User: What is the target, and where on it does the binder sit?

Model: It is a YgiT-type zinc finger protein from Saccharibacillus, possibly just one domain. The site spans helices, a strand and adjoining loops, mixing hydrophobic and charged side chains. All structures and binding effects here are computed, and none are measured.

User: The target sequence is: MLEHCGCGQRYDLDFRLVDYKQHVSIDNVPVLICPKCEHEEVLHWVKRDLTTLLESLPLDGDRYGLDYTDFNELAHIVYTIFTCSEVDTKDAFKAEITETCMIRINALLDLYRCAAGVGDRSWMTEIECSLAQLTEKVVVDGQELRFSPA

The starting binder, a nanobody numbered sequentially along its chain, is: QVQLQESGGGLVQAGGSLRLSCAASGNISSIYAMGWYRQAPGKERELVASINIINKKNYADSVKGRFTISRDNAKNTVYLQMNSLKPEDTAVYYCAAILRRSGPLYPHHPEYYDYWGQGTQVTVSS

In silico complex, binder last:
Amino acid sequence: MLEHCGCGQRYDLDFRLVDYKQHVSIDNVPVLICPKCEHEEVLHWVKRDLTTLLESLPLDGDRYGLDYTDFNELAHIVYTIFTCSEVDTKDAFKAEITETCMIRINALLDLYRCAAGVGDRSWMTEIECSLAQLTEKVVVDGQELRFSPA
Amino acid sequence: QVQLQESGGGLVQAGGSLRLSCAASGNISSIYAMGWYRQAPGKERELVASINIINKKNYADSVKGRFTISRDNAKNTVYLQMNSLKPEDTAVYYCAAILRRSGPLYPHHPEYYDYWGQGTQVTVSS
Repeated sequence: MLEHCGCGQRYDLDFRLVDYKQHVSIDNVPVLICPKCEHEEVLHWVKRDLTTLLESLPLDGDRYGLDYTDFNELAHIVYTIFTCSEVDTKDAFKAEITETCMIRINALLDLYRCAAGVGDRSWMTEIECSLAQLTEKVVVDGQELRFSPA
Repeated sequence: QVQLQESGGGLVQAGGSLRLSCAASGNISSIYAMGWYRQAPGKERELVASINIINKKNYADSVKGRFTISRDNAKNTVYLQMNSLKPEDTAVYYCAAILRRSGPLYPHHPEYYDYWGQGTQVTVSS
């Protein structure tokens, strides 16, 4: 339901190269595309995290490139399933994302316990950031991940 | 392939300073992060500091405020400025690099590092 364009069509998922201030190329940004209207927007699940990343980018020196899936847990999962999974329906795709997110959350919680055990606060903070990228989407949407409401 | 070459180690009195350098060569466009680990006799290798391609820096709690990591992109070199050195800082310091690959990475775990330098000895006398 929340996966529909205002025109009524279900969004298609794709990935785009974003040019930030003509200085940084950011590859593999997940976007929703209406197949009828051809309207595109950044997947809402990662939009705030993408904005935060963009604000942190060094703009001094030479131009450079990034892969967004290196900086966002949810974007990485979505990309991996999109490129590697054999699922053939949008509902099966969403279900695999949800399951993979839960598996990753459990792995990150194990790493967090390790970091706490050795008293490494910087490592704990990095893991907390990764967990926030995954758990905020799950908590807000209940038991399933959702695409942007139209 | 990435090659890492450390320099700048040595003997210094407590309270002194040293600057370590790590020059990267080869396929450097594939590097996500570089960092410094250290290993004292009888201890496990531990992260000292790391810096990634967006200049995010991480430090071990034991060195915060005394050590500074920086990068010179023109020279593909990462530096570790070590001030207020203590005898407890005595160790072999290793430069290491993480290559870009799918997914977020945690520079605090040594298994994420794909390449390691040969190490440089830092000795802090009392």

How does it meet the target?

Model: The binder's CDR1 residue Y32 and CDR2 residues I53 and I54 gather around target F71, while CDR3 reaches target G65, H76, D120 and W123. Each round is compared with the working design, the best so far.

User: Quick check on S30N, R100N and G103Q: predicted gain, loss or wash?

Model: A predicted loss. Originally, CDR3's R100 hydrogen-bonds to the target's G65 backbone, G103 grazes target H76, and CDR1's S30 has no steady partner. Asparagine may be too short for that bond, but the variant cannot be placed reliably, so its contacts are unknown.

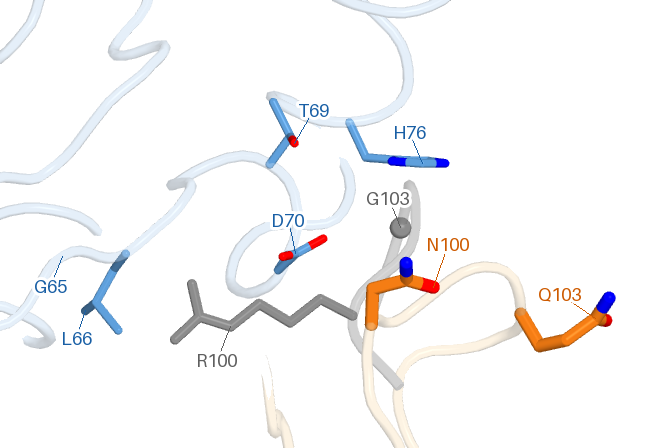
R100N and G103Q near target G65 and H76, with old side chains gray, new ones orange and target residues blue. Only one of the repeated predictions is pictured each time, with dashes for its possible hydrogen bonds; the text counts only contacts that most of the models share.

User: Where does the Y106L, Y112K variant stand in predicted binding?

Model: Behind the working design. In CDR3, Y106 rests against target W123, while Y112 has no lasting contact. Leucine gives up an aromatic ring and lysine adds charge, but with no dependable pose, neither can be singled out.

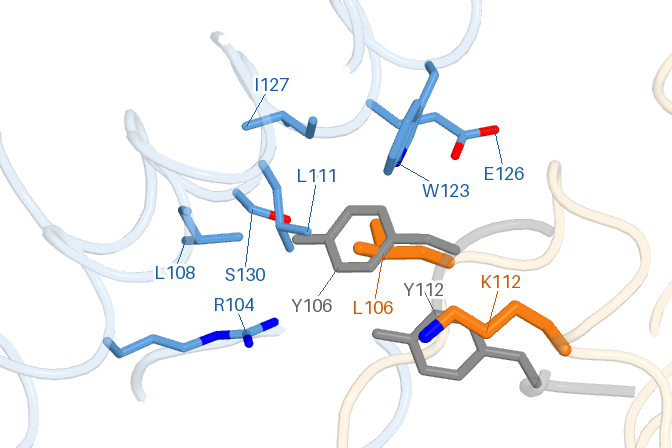
Y106L and Y112K with target residues including W123 and E126.

User: What would you expect from Y32N with S102P?

Model: Expect weaker binding, likely. Binder Y32 lies against target F71, and CDR3's S102 against target H76. Asparagine offers less hydrophobic surface and proline restricts the backbone; either could explain why the variant finds no clear placement.

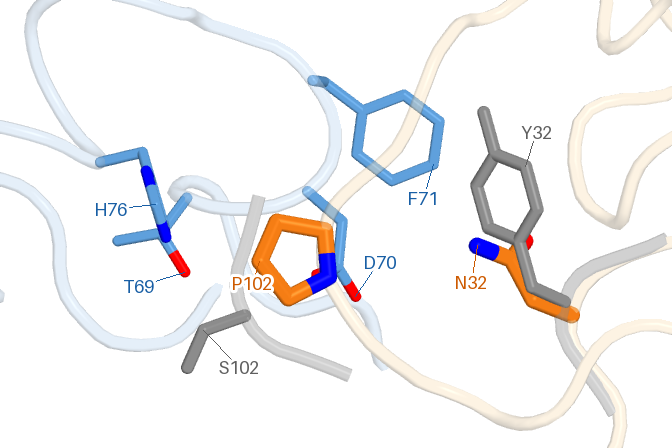
Y32N and S102P near target F71 and H76, overlaid on the earlier pose.

User: How would I53L, R100Y and P104D change predicted engagement?

Model: They weaken it in the prediction. Binder I53 contacts target L66 and F71, R100 bonds to target G65, and CDR3's P104 brushes target R104. Aspartate might seem a partner for that arginine, but no trustworthy pose supports the pairing.

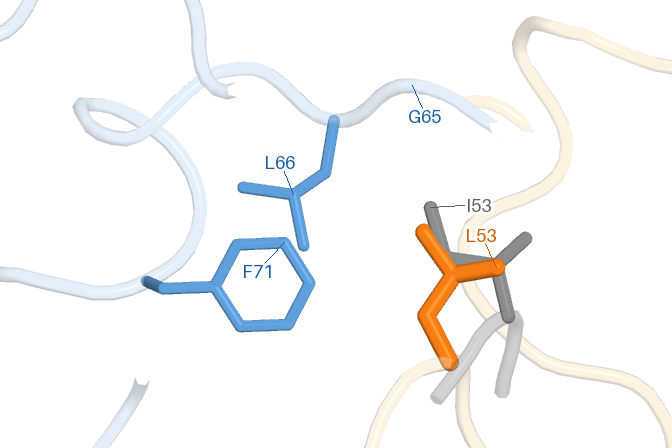
I53L beside target G65, L66 and F71.

User: How do I54N, S102I and G103F change predicted affinity?

Model: They probably lower it. Binder I54 nestles among target L57, P58, L66 and F71, a greasy setting that plausibly disfavors asparagine. The other edits add bulk where the binder meets target H76. The resulting arrangement is uncertain.

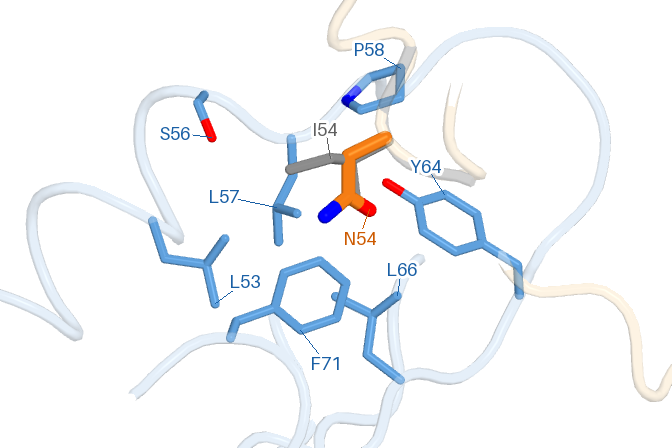
I54N among target L57, P58, L66 and F71, overlaid on the earlier pose.

User: Do I54V, K56Y and H108N raise, lower or preserve predicted binding?

Model: They are predicted to lower it. Valine trims the binder's hydrophobic I54, tyrosine removes the charge of CDR2's K56, which skims target E126, and asparagine replaces CDR3's H108, which touches target D120. No convincing pose shows which matters.

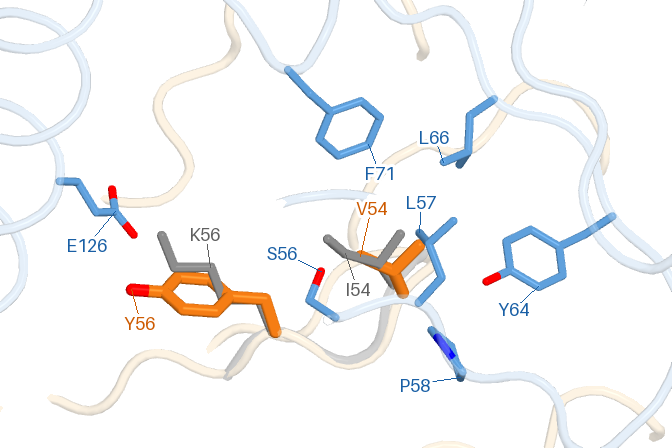
I54V and K56Y with target L66, F71 and E126, overlaid on the earlier pose.

User: Y32I with Y112V: gain, loss or wash?

Model: A computed loss, with the placement unresolved. Of these binder tyrosines, only Y32 steadily touches the target, at F71. Isoleucine keeps hydrophobicity but not the flat ring, which may matter, although Y112 could also support its own loop.

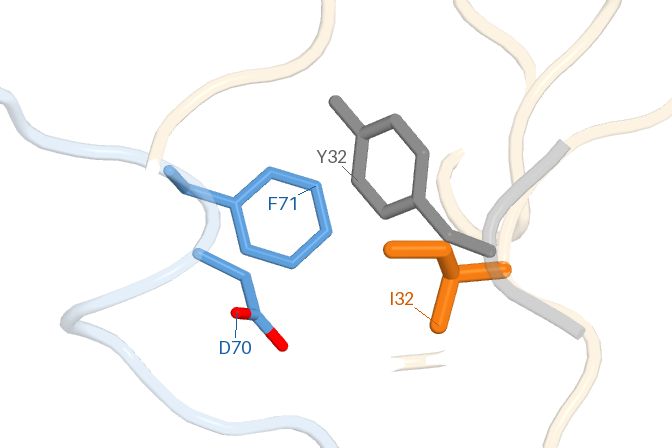
Y32I beside target D70 and F71.

User: Where do P104I and Y106D leave the binder?

Model: Behind the working design in predicted binding. Isoleucine loosens the binder's backbone near target R104, and aspartate puts a charge where tyrosine meets target W123. Burying that charge could be costly, though no firm pose confirms it.

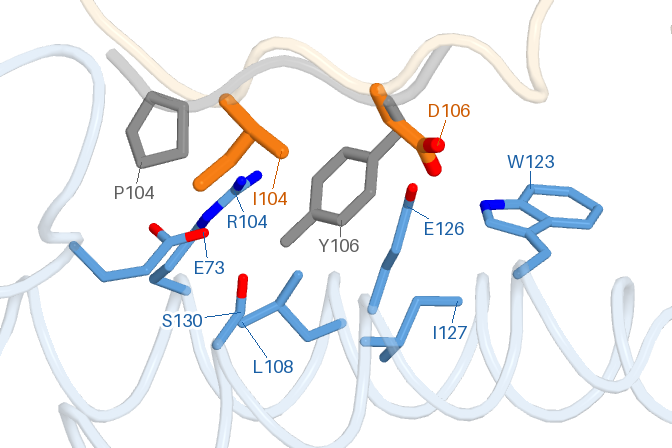
P104I and Y106D near target R104 and W123, overlaid on the earlier pose.

User: What should I expect from S102L and P104N?

Model: Weaker binding, probably. Leucine enlarges the binder's small serine against target H76, and asparagine replaces the rigid proline near target R104. CDR3 may change shape, but the variant's position is too uncertain to say.

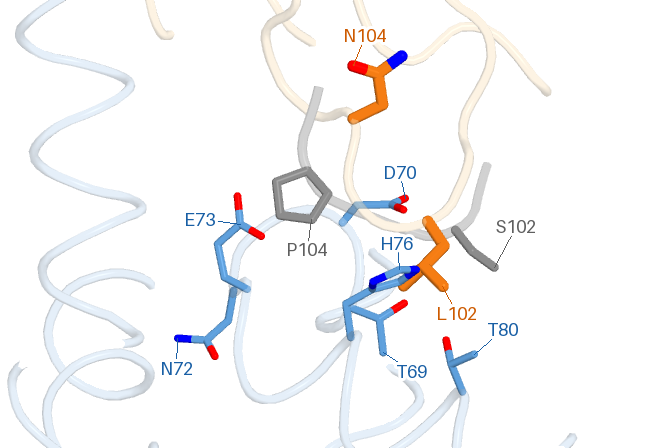
S102L and P104N near target E73 and H76, overlaid on the earlier pose.

User: How would R101K and H108R affect engagement?

Model: The modelled engagement weakens. CDR3's R101 only grazes target D70, and H108 leans on target D120. Positive side chains look reasonable near aspartates, yet no reliable pose emerges, and the old contacts don't explain why.

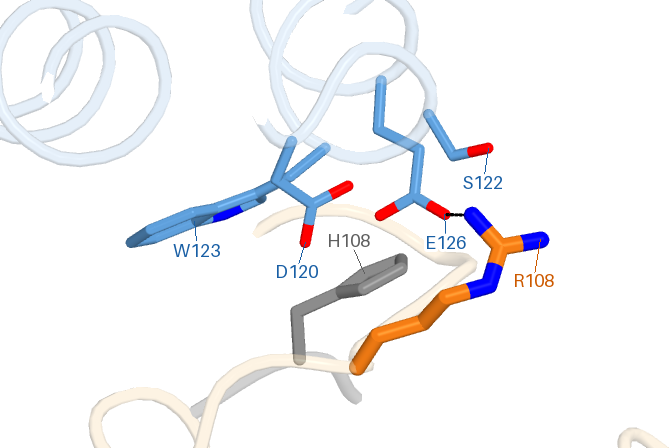
H108R near target D120, S122, W123 and E126.

User: What do I54V and Y59M do to predicted affinity?

Model: They probably lower it, leaving the docking unclear. CDR2's Y59 has no regular target contact, so suspicion falls on valine underfilling the space beside target L66 and F71. The methionine could still disturb the binder itself.

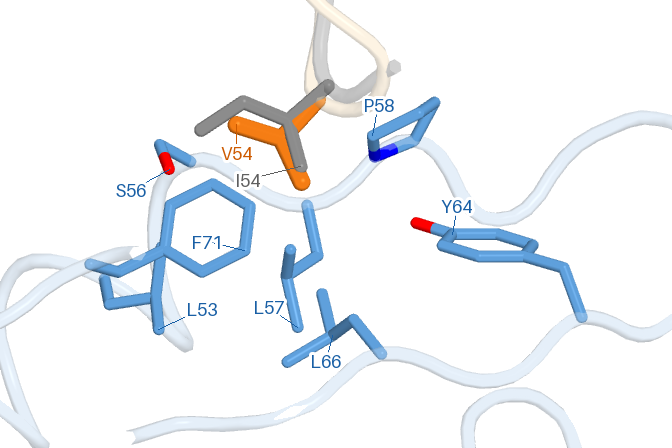
I54V among target L57, P58, L66 and F71.

User: Does Y32F with I54V raise, lower or preserve binding?

Model: It lowers predicted binding, again without a credible pose. Both edits subtly shrink binder residues touching target F71, removing a hydroxyl and one carbon. I54V has now featured repeatedly in setbacks, though never alone.

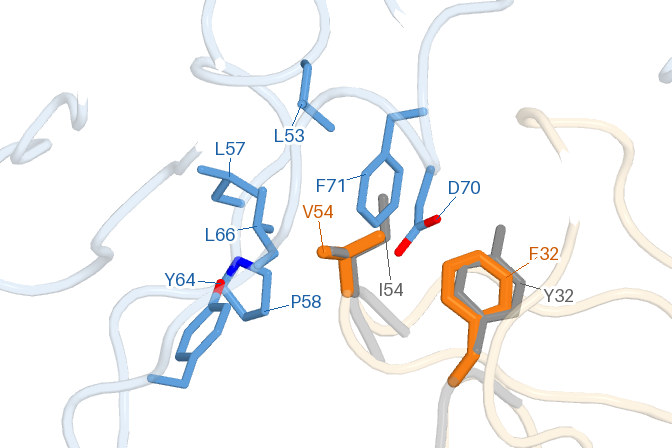
Y32F and I54V around target L66, D70 and F71.

User: N55R and G103A: gain, loss or wash?

Model: A predicted loss. CDR2's N55 sits against target P58, where arginine may be too bulky, and alanine reduces the binder's flexibility near target H76. The variant settles nowhere definite, so the starting sequence remains the working design.

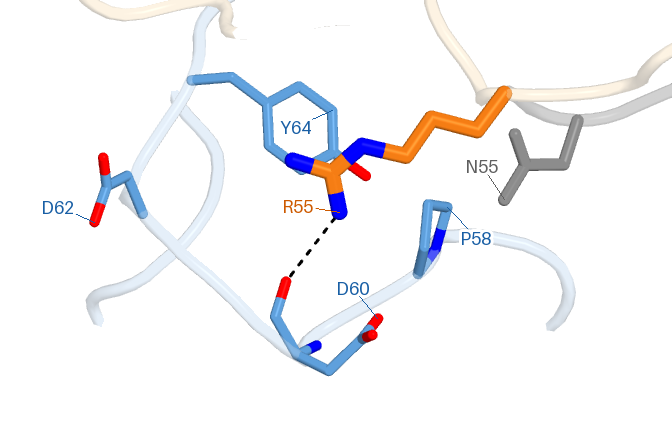
N55R near target P58, D60, D62 and Y64.

User: Where does G103Q with Y106P stand?

Model: Far ahead in predicted binding, so both edits enter the working design. The pose shifts. Binder P106 touches target S122 as well as W123, while Q103 loses glycine's faint contact with target H76. Binder R100 now lies against target D67 and hydrogen-bonds to T69, and the binder's R101 backbone bonds to target D70.

Proline's ring can sit snugly on tryptophan and may stiffen CDR3 usefully, whereas leucine and aspartate there belonged to losing variants. G103Q also appeared in an earlier loss, but neither edit is tested alone, so credit stays with the pair.

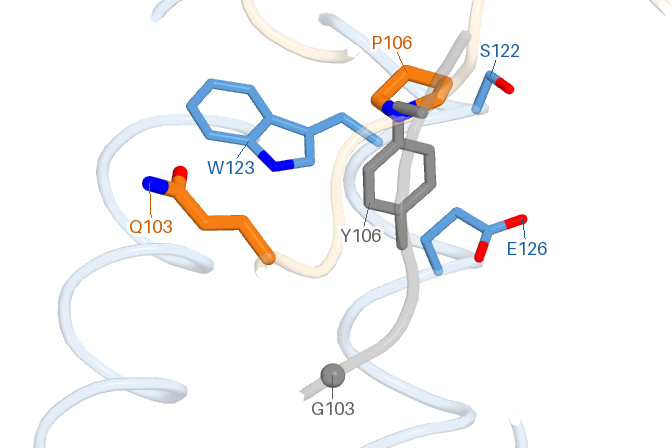
Y106P and G103Q with target S122, W123 and E126, the old binder overlaid on the new pose.

User: What would you expect from Y32H and L105V?

Model: Expect much weaker binding. In the working design, Y32 covers target D70 and F71, and CDR3's L105 touches target W123. Both replacements are smaller, and histidine is more polar, so thinner packing may be responsible. No dependable pose remains.

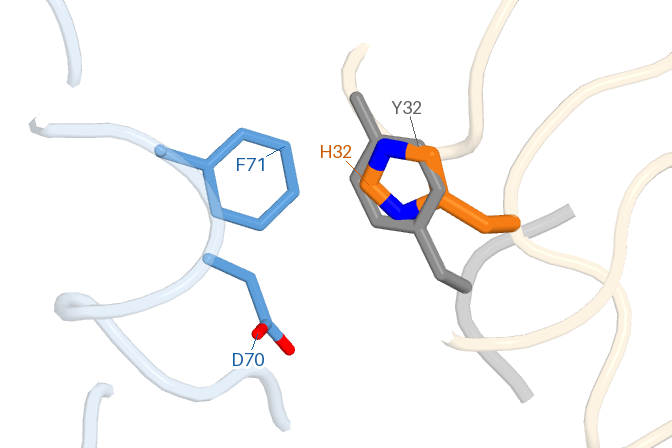
Y32H beside target D70 and F71.

User: How would I98L, R100N and P104H change engagement?

Model: They strengthen predicted engagement, and all are carried forward. CDR3 position 98 stays without a steady contact. Binder N100 hydrogen-bonds to target D70, giving up arginine's salt bridges to D67 and D70 and its bond to T69. Binder H104 merely brushes target L111 and W123, whereas proline packed on L108, L111, E126 and I127 and bonded to W123 through its backbone.

Elsewhere, binder R101 swaps its salt bridge from target E126 to E73, Q103 meets target H76, and framework N73 reaches target Y64. Binder I54 leaves target L57, and L105 leaves target W123. With so much lost, contacts alone don't explain the gain. R100N was part of an earlier loss, so its value may depend on the surrounding loop.

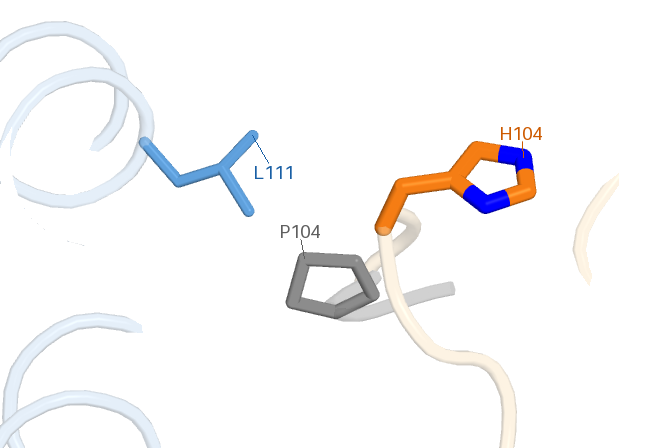
P104H near target L111, the old binder overlaid on the new pose.

User: How do I53Y, R101N and Q103Y change predicted affinity?

Model: They lower it sharply in the prediction, and the pose moves. At binder position 53, tyrosine keeps target F71 but trades Y64 and L66 for target L53. Binder N101 bonds to target E126, surrendering arginine's E73 salt bridge and hydrogen bonds to D70 and S130. Binder Y103 only skims target L111, losing glutamine's packing on H76 and hydrogen bonds to R104.

Binder S30 gains a bond to target D70 and S102 one to target R104, but Y32 and N100 lose their links to D70, and I54 slides from target F71 to S56. Disrupting both hydrophobic packing and the polar network plausibly explains the drop.

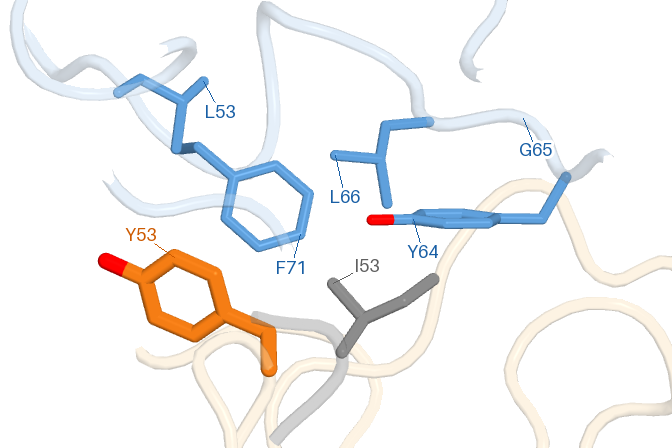
I53Y with target L53, Y64, G65, L66 and F71.

User: Which design is best overall?

Model: The one carrying I98L, R100N, G103Q, P104H and Y106P. Its predicted binding is far better than the start's, and its interface is modelled with confidence.

Its sequence is: QVQLQESGGGLVQAGGSLRLSCAASGNISSIYAMGWYRQAPGKERELVASINIINKKNYADSVKGRFTISRDNAKNTVYLQMNSLKPEDTAVYYCAALLNRSQHLPPHHPEYYDYWGQGTQVTVSS

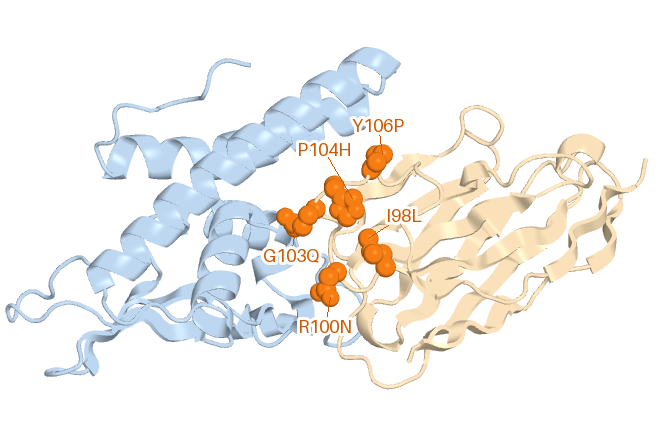
The final complex, with the target pale blue, the binder pale orange and side chains that differ from the start as orange spheres.

User: What does this target want from a binder?

Model: The predictions favor hydrophobic cover around target F71: tyrosine at binder position 32, and isoleucines at 53 and 54, which also reach target Y64, L66 and L53. The framework's N73 and A74 add contact with target Y64 and D62.

In CDR3, they favor a short hydrogen-bonding side chain at 100 for target D70, a long positive one at 101 for E73 and S130, glutamine at 103 for H76 and R104, and compact proline at 106 against W123.

They disfavor variants that shrink binder positions 32 or 54, enlarge 53 or 102, or put aromatic rings at 103. Since edits always come in groups, these preferences are inferences about combinations, and whether any design really binds remains unknown.